# Nanobody design against a Runella nucleotidyltransferase domain

The target was the polymerase beta nucleotidyltransferase domain-containing protein from Runella.

Target sequence: MQSLTTIIQYLENSLFFQTYNLEKIGIFGSVAREEDANDLDLLIDGDPSDFKKWIQFKEKIEADLAIKVDIMFEKYADPIILYRAKKDLIYATRH

Starting nanobody, numbered sequentially: QVQLQESGGGLVQPGGSLRLSCAASGSIESRSAWGWYRQAPGKQREPVAISFSKYSVAYAEPVKGRFTISRDNAQNKVYLQMNSLKPEDTAVYYCWLQGSGSPSESWGQGTQVTVSS

All structures and binding outcomes were computed, and none was measured.

## Step 1

Two binder mutations came together: serine 53 to asparagine in CDR2 and glutamine 98 to lysine in CDR3. Ser53 had touched target Asp70 and hydrogen-bonded to the Ile71 backbone, while Gln98 lay against target Lys58 and bonded to Glu62. The pair presumably made the binder inferior to the incumbent (the best design so far, here the start) and was dropped. No reliable pose emerged, and neither mutation could be blamed individually.

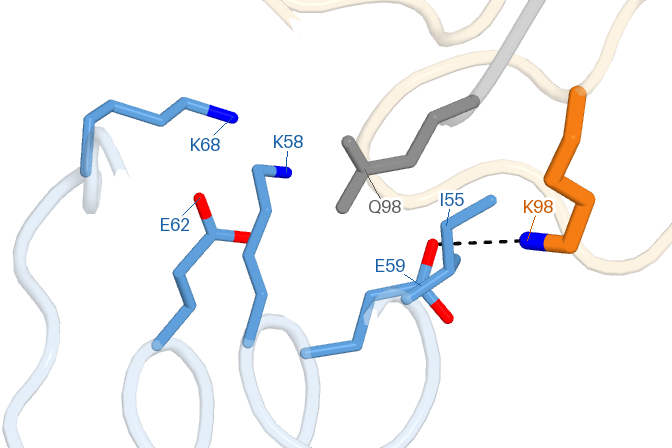
Glutamine 98 to lysine near target Lys58, Glu59 and Glu62, with the old side chain gray, the new orange and target residues blue. The close-ups each come from a single predicted structure, whose polar contacts are dashed; the text follows the consensus of the predictions, so the two can differ.

## Step 2

In CDR1, alanine 33 to threonine replaced a residue that only grazed target Lys58. The variant was a better predicted binder and became the incumbent. Thr33 rested against Lys58 and hydrogen-bonded to it, probably outweighing the contacts that binder Glu29 and Arg31 lost with target Lys68.

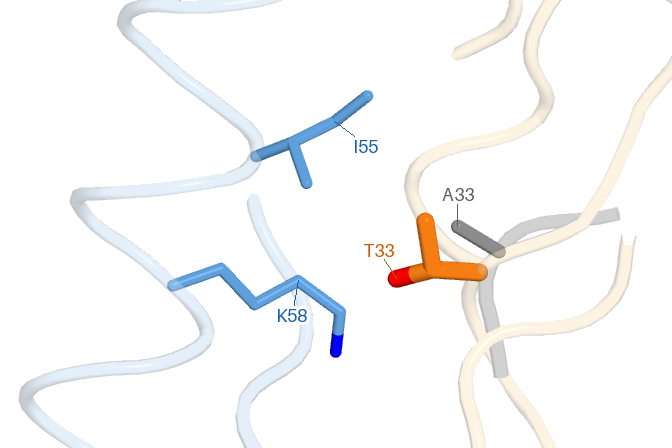
Alanine 33 to threonine beside target Ile55 and Lys58.

## Step 3

Tyrosine 55 to phenylalanine altered a CDR2 residue that touched target Phe28, Asp41, Asp70, Ile71, Met72 and Ile81 and hydrogen-bonded to Asp41. Against the incumbent, the prediction came out worse, so tyrosine stayed. Phenylalanine kept every partner but Asp41, suggesting that the hydroxyl helped the ring fit a greasy site with an acidic edge.

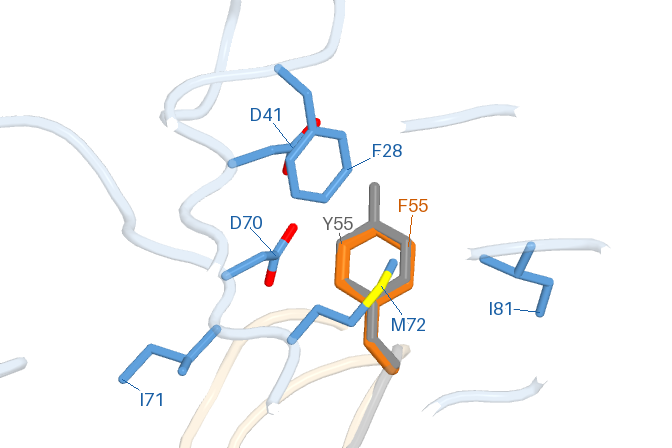
Tyrosine 55 to phenylalanine among target Phe28, Asp41, Met72 and Ile81.

## Step 4

Tyrosine 55 to proline removed the same ring from its six target neighbors. The mutation was predicted to make the nanobody bind far worse and was discarded. The complex could not be modelled with confidence. Proline likely left the site empty while constraining the CDR2 backbone.

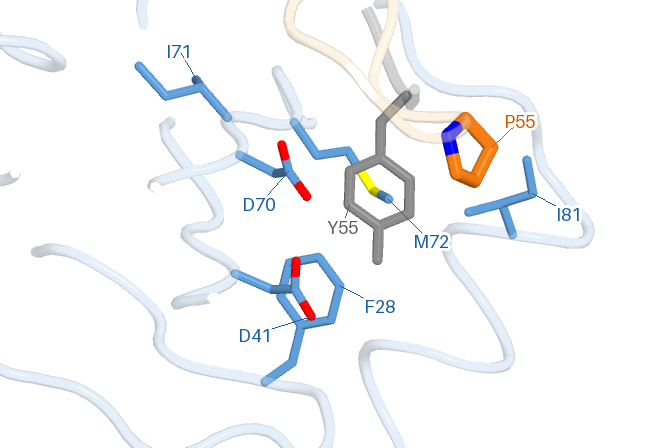
Tyrosine 55 to proline near target Phe28, Asp41 and Met72.

## Step 5

Glycine 101 to leucine added a side chain at a CDR3 position without lasting target contact. Binding was computed to be tighter, and the mutation was kept. Leu101 reached target Glu62, Ile67 and Lys68, and binder Phe52 picked up target Pro48. Leucine probably helped by covering Ile67 and the hydrocarbon stems of its charged neighbors.

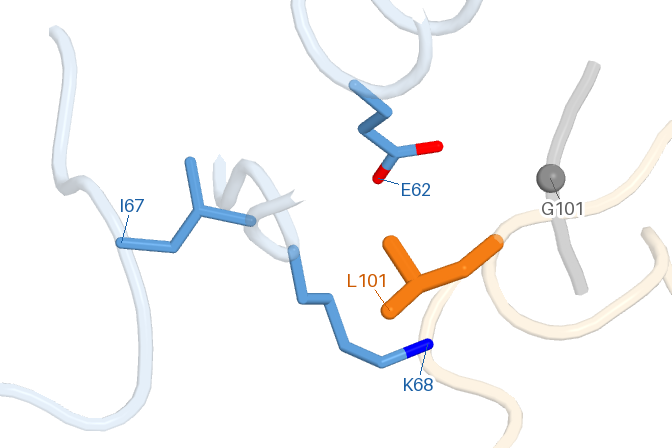
Glycine 101 to leucine against target Glu62, Ile67 and Lys68.

## Step 6

Isoleucine 50 to leucine in CDR2 accompanied serine 100 to glycine in CDR3. Ile50 had leaned on target Phe51, and Ser100 had no regular partner. Predicted binding got much worse, and both were dropped. Leu50 touched target Phe51 and Ile55, while Gly100 brushed Glu62. These contacts did not explain the loss or single out either mutation.

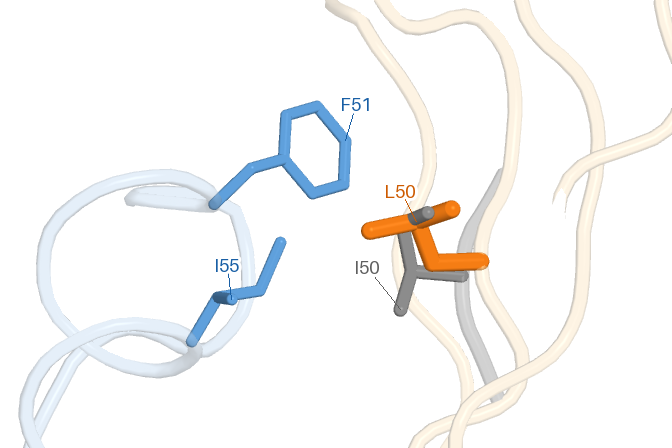
Isoleucine 50 to leucine beside target Phe51 and Ile55.

## Step 7

Glutamate 29 to aspartate shortened a CDR1 residue that no longer touched the target consistently. This presumably left the binder inferior to the incumbent, which was retained. Yet Asp29 met target Lys68, and binder Arg31 gained contacts with target Asn38, Asp39 and Lys58, so the contacts offered no explanation.

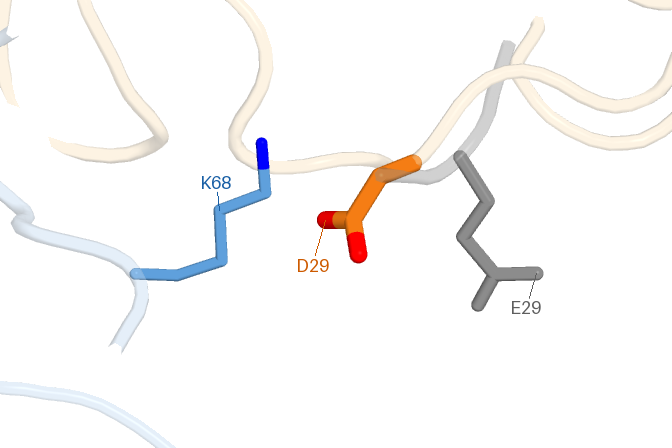
Glutamate 29 to aspartate near target Lys68, with the old binder laid onto the new pose.

## Step 8

Tyrosine 55 to phenylalanine was repeated, now with Leu101 present and Tyr55 still bonded to target Asp41. The variant was a far worse predicted binder and was rejected. Phe55 touched all six target neighbors but could not form the hydrogen bond. Binder Lys54 and Ser56 gained polar contacts, while Phe52 lost target Pro48 and Leu101 lost Ile67, hinting that the missing hydroxyl changed how the binder sat.

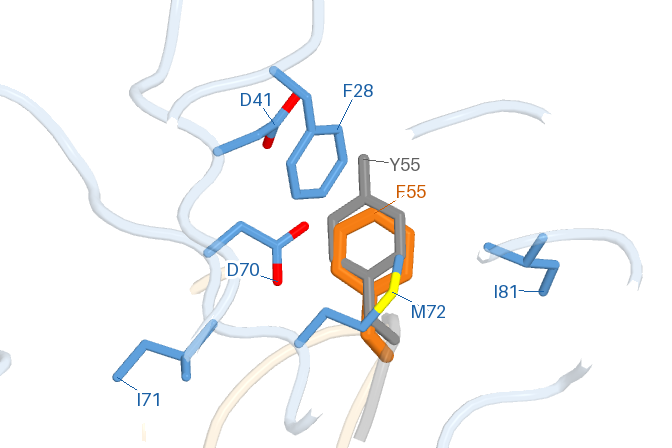
Tyrosine 55 to phenylalanine near target Phe28, Asp41 and Asp70.

## Step 9

Serine 53 to glycine removed a CDR2 side chain that touched target Asp70 and bonded to the Ile71 backbone. The predicted result was better, making this the incumbent. Gly53 only skimmed target Lys58 and Asp70, but binder Arg31 gained a salt bridge to target Asp39 and a backbone hydrogen bond to Lys58. Binder Phe52 and Leu101 shed some contacts. Extra room or flexibility may have let the loops settle more favorably.

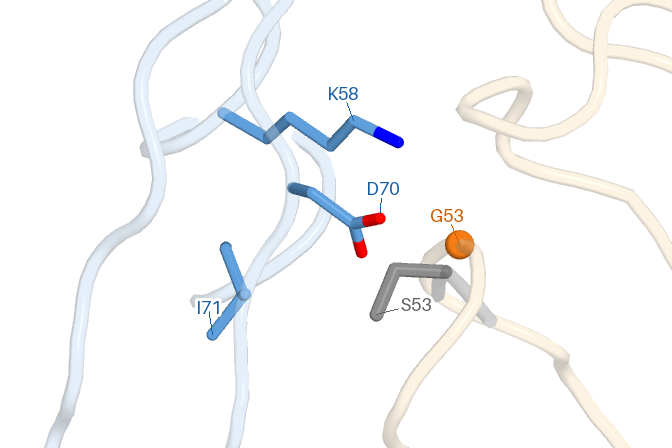
Serine 53 to glycine near target Lys58, Asp70 and Ile71.

## Step 10

Valine 57 to alanine trimmed a CDR2 residue with no persistent target partner. The nanobody was expected to bind no differently, and valine remained. Ala57 also stayed clear of the target. Binder Tyr55 lost its bond to target Asp41 without evident cost, so that bond alone probably did not explain tyrosine's value.

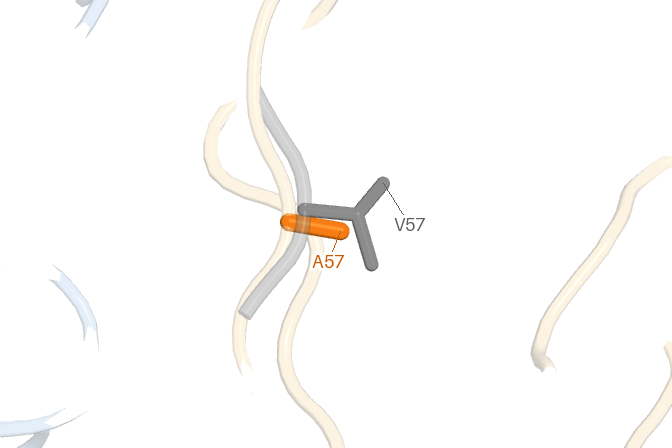
Valine 57 to alanine, with no target residue close enough to draw.

## Step 11

Serine 56 to isoleucine replaced a CDR2 residue that touched target Phe73 and hydrogen-bonded to its backbone. Computed binding was much weaker, so serine stayed. There was no dependable pose to inspect, but a bulky, branched side chain may have crowded the target strand.

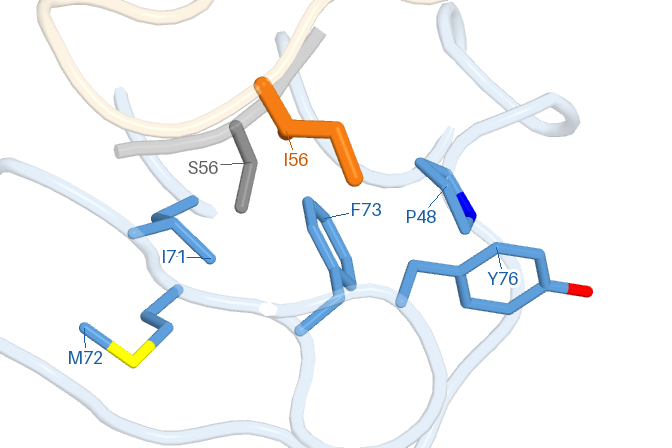
Serine 56 to isoleucine near target Ile71, Met72 and Phe73.

## Step 12

Arginine 31 to asparagine changed a CDR1 residue that formed a salt bridge with target Asp39, touched Lys68 and Asp70, and bonded through its backbone to Lys58. Predicted binding stayed about where it was, and the mutation was not adopted. Asn31 hydrogen-bonded to Asp39 and kept the other partners. Binder Lys54 gained salt bridges to target Asp39, Asp41 and Asp70, perhaps compensating for the lost charge.

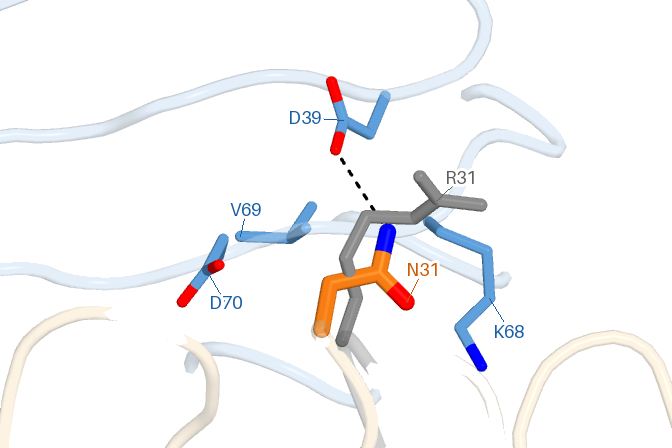
Arginine 31 to asparagine beside target Asp39, Lys68 and Asp70.

## Step 13

Serine 56 to alanine removed the hydroxyl that bonded to the backbone of target Phe73. This presumably left the binder on par with the incumbent, which was retained. Ala56 still touched Phe73, while binder Phe52 gained target Pro48 and Gln98 gained Glu59. Given the isoleucine result, small size seemed more important here than the bond.

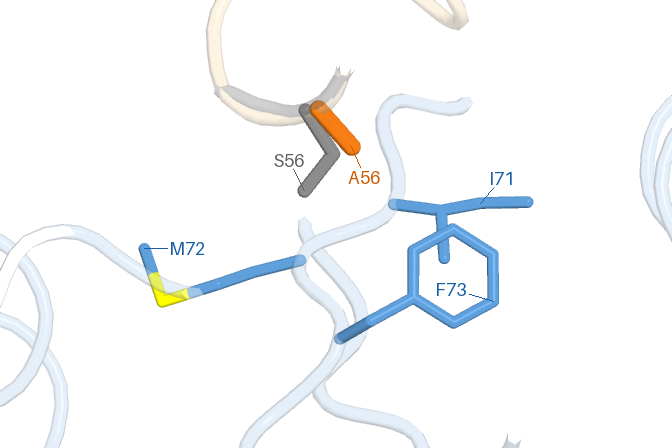
Serine 56 to alanine beside target Ile71, Met72 and Phe73.

## Step 14

Tyrosine 55 to histidine put a smaller ring into the site between target Phe28, Asp41, Met72 and Ile81. The variant was a worse predicted binder and was set aside. His55 hydrogen-bonded to target Asp41 and, through its backbone, to Asp70, but missed Ile71 and Ile81. Polar bonds apparently could not replace tyrosine's reach and nonpolar surface.

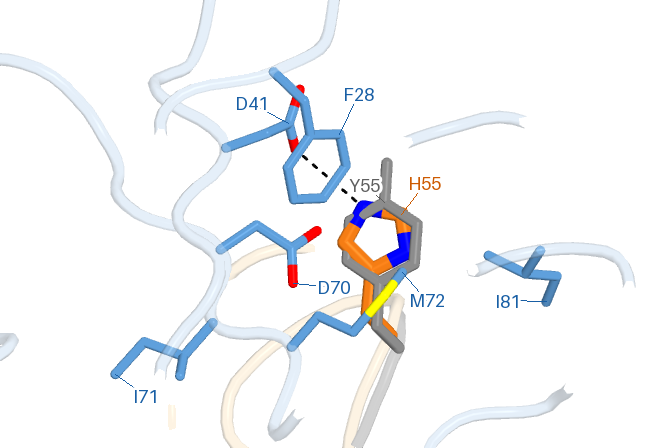
Tyrosine 55 to histidine among target Phe28, Asp41, Ile71 and Ile81.

## Step 15

Threonine 33 to valine swapped a hydroxyl for a methyl where CDR1 hydrogen-bonded to target Lys58. The prediction was worse than for the incumbent, so threonine stayed. Val33 touched target Ile55 and Lys58 without that bond, and binder Phe52 lost its backbone bond to Lys58 too. Since the two side chains are similar in shape, threonine's advantage probably lay in its hydroxyl.

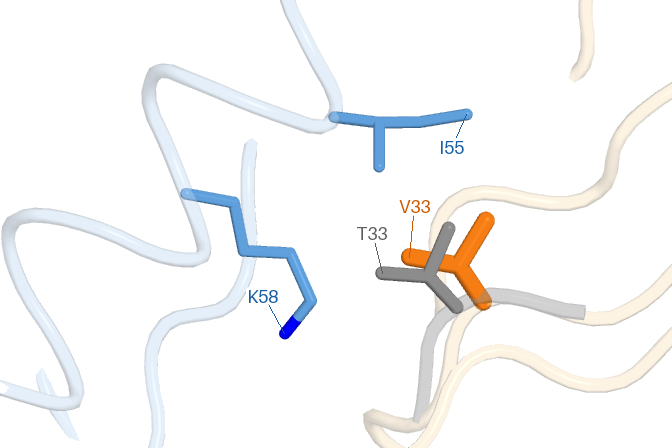
Threonine 33 to valine beside target Ile55 and Lys58.

## Step 16

Serine 32 to aspartate introduced a charge where CDR1 lightly touched target Lys58 and Lys68. Predicted binding was essentially unchanged, and serine remained. Asp32 likewise only grazed the lysines, probably too loosely to benefit from their charge. Binder Arg31 gained a salt bridge to target Asp70, while Tyr55 lost its bond to Asp41.

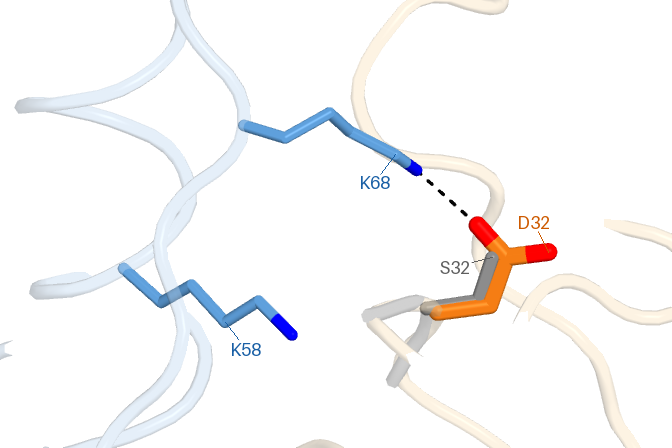
Serine 32 to aspartate near target Lys58 and Lys68.

## Step 17

Isoleucine 50 to valine shortened the CDR2 side chain resting on target Phe51. Computed binding was about the same, so the incumbent stood. Val50 touched target Phe51 and Ile55, suggesting that either branched residue could cover this nonpolar helix face.

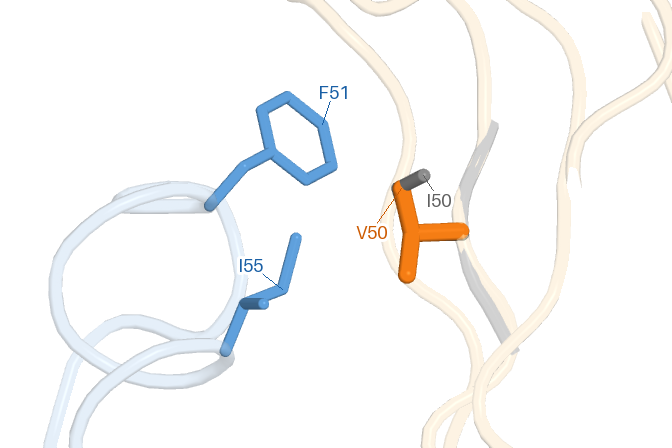
Isoleucine 50 to valine against target Phe51 and Ile55.

## Step 18

Arginine 31 to threonine in CDR1 was paired with alanine 58 to glycine in CDR2. Arg31 had contacted target Asp39, Lys58, Lys68 and Asp70, and binder Ala58 had touched target Pro48 and Phe51. Predicted binding got better, and both were carried forward.

Thr31 lost the salt bridge and Lys68 but kept the other partners, while Gly58 skimmed target Pro48, Ser49 and Phe51. Binder Lys54 took over the bridge to Asp39, Leu101 reached target Ala66, and Phe52 traded Ile55 for Pro48. Smaller side chains may have allowed a closer fit, though neither mutation was tested alone.

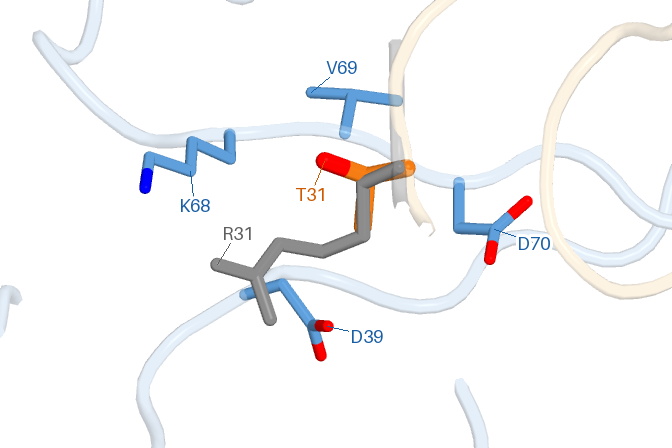
Arginine 31 to threonine near target Asp39, Lys68 and Asp70.

## Step 19

Tyrosine 55 to glutamine came with serine 56 to glutamine. Tyr55 had touched its six target neighbors, and Ser56 had bonded to the target Phe73 backbone. The pair presumably made the binder far inferior to the incumbent and was dropped. Gln55 retained only target Ile81, whereas Gln56 kept the bond and added Met72 and Ala77. Losing the ring was a likely cause, but bulk at position 56 may have contributed.

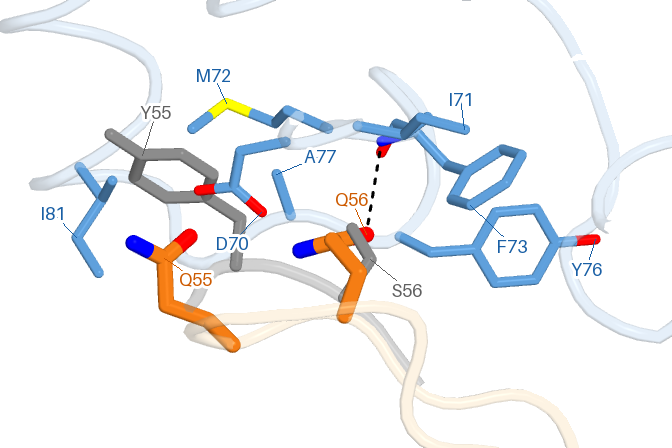
Tyrosine 55 and serine 56, each to glutamine, near target Met72, Phe73 and Ile81.

## The best design and what the target wants

The step 18 design was best overall, with a confidently modelled interface and far better predicted binding than the start. It carried Thr31, Thr33, Gly53, Gly58 and Leu101.

Final sequence: QVQLQESGGGLVQPGGSLRLSCAASGSIESTSTWGWYRQAPGKQREPVAISFGKYSVGYAEPVKGRFTISRDNAQNKVYLQMNSLKPEDTAVYYCWLQGSLSPSESWGQGTQVTVSS

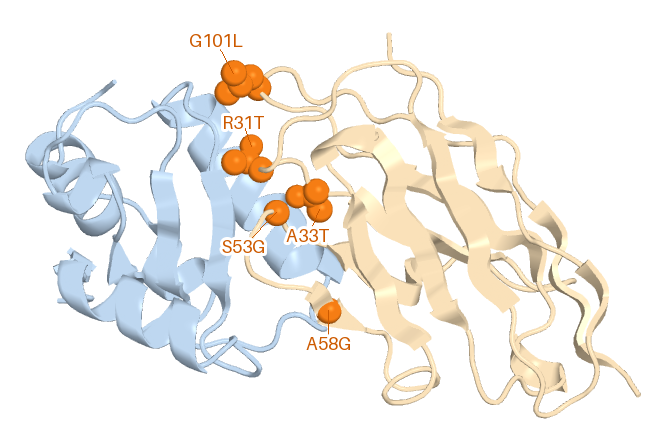
The final complex, with the target pale blue, the binder pale orange and side chains differing from the start as orange spheres.

The predictions favored tyrosine at binder position 55, spanning target Phe28, Asp41, Met72 and Ile81, with a small serine or alanine at 56 against target Phe73. They also favored threonine at 33 to hydrogen-bond with target Lys58, leucine at 101 near target Ile67, and glycine at 53. Thr31 and Gly58 were supported only as a pair.

Binder Pro47, Ile50, Phe52 and Trp96 covered the target's nonpolar patch of Phe51, Trp54 and Ile55, with valine tolerated at 50. Binder Lys54 and Glu29 supplied salt bridges to target Asp39 and Lys68.

The predictions argued against every tested replacement of Tyr55, bulk at 56, valine at 33 and aspartate at 29, as well as Asn53 with Lys98 and Leu50 with Gly100. Added contacts alone did not reliably signal better predicted binding.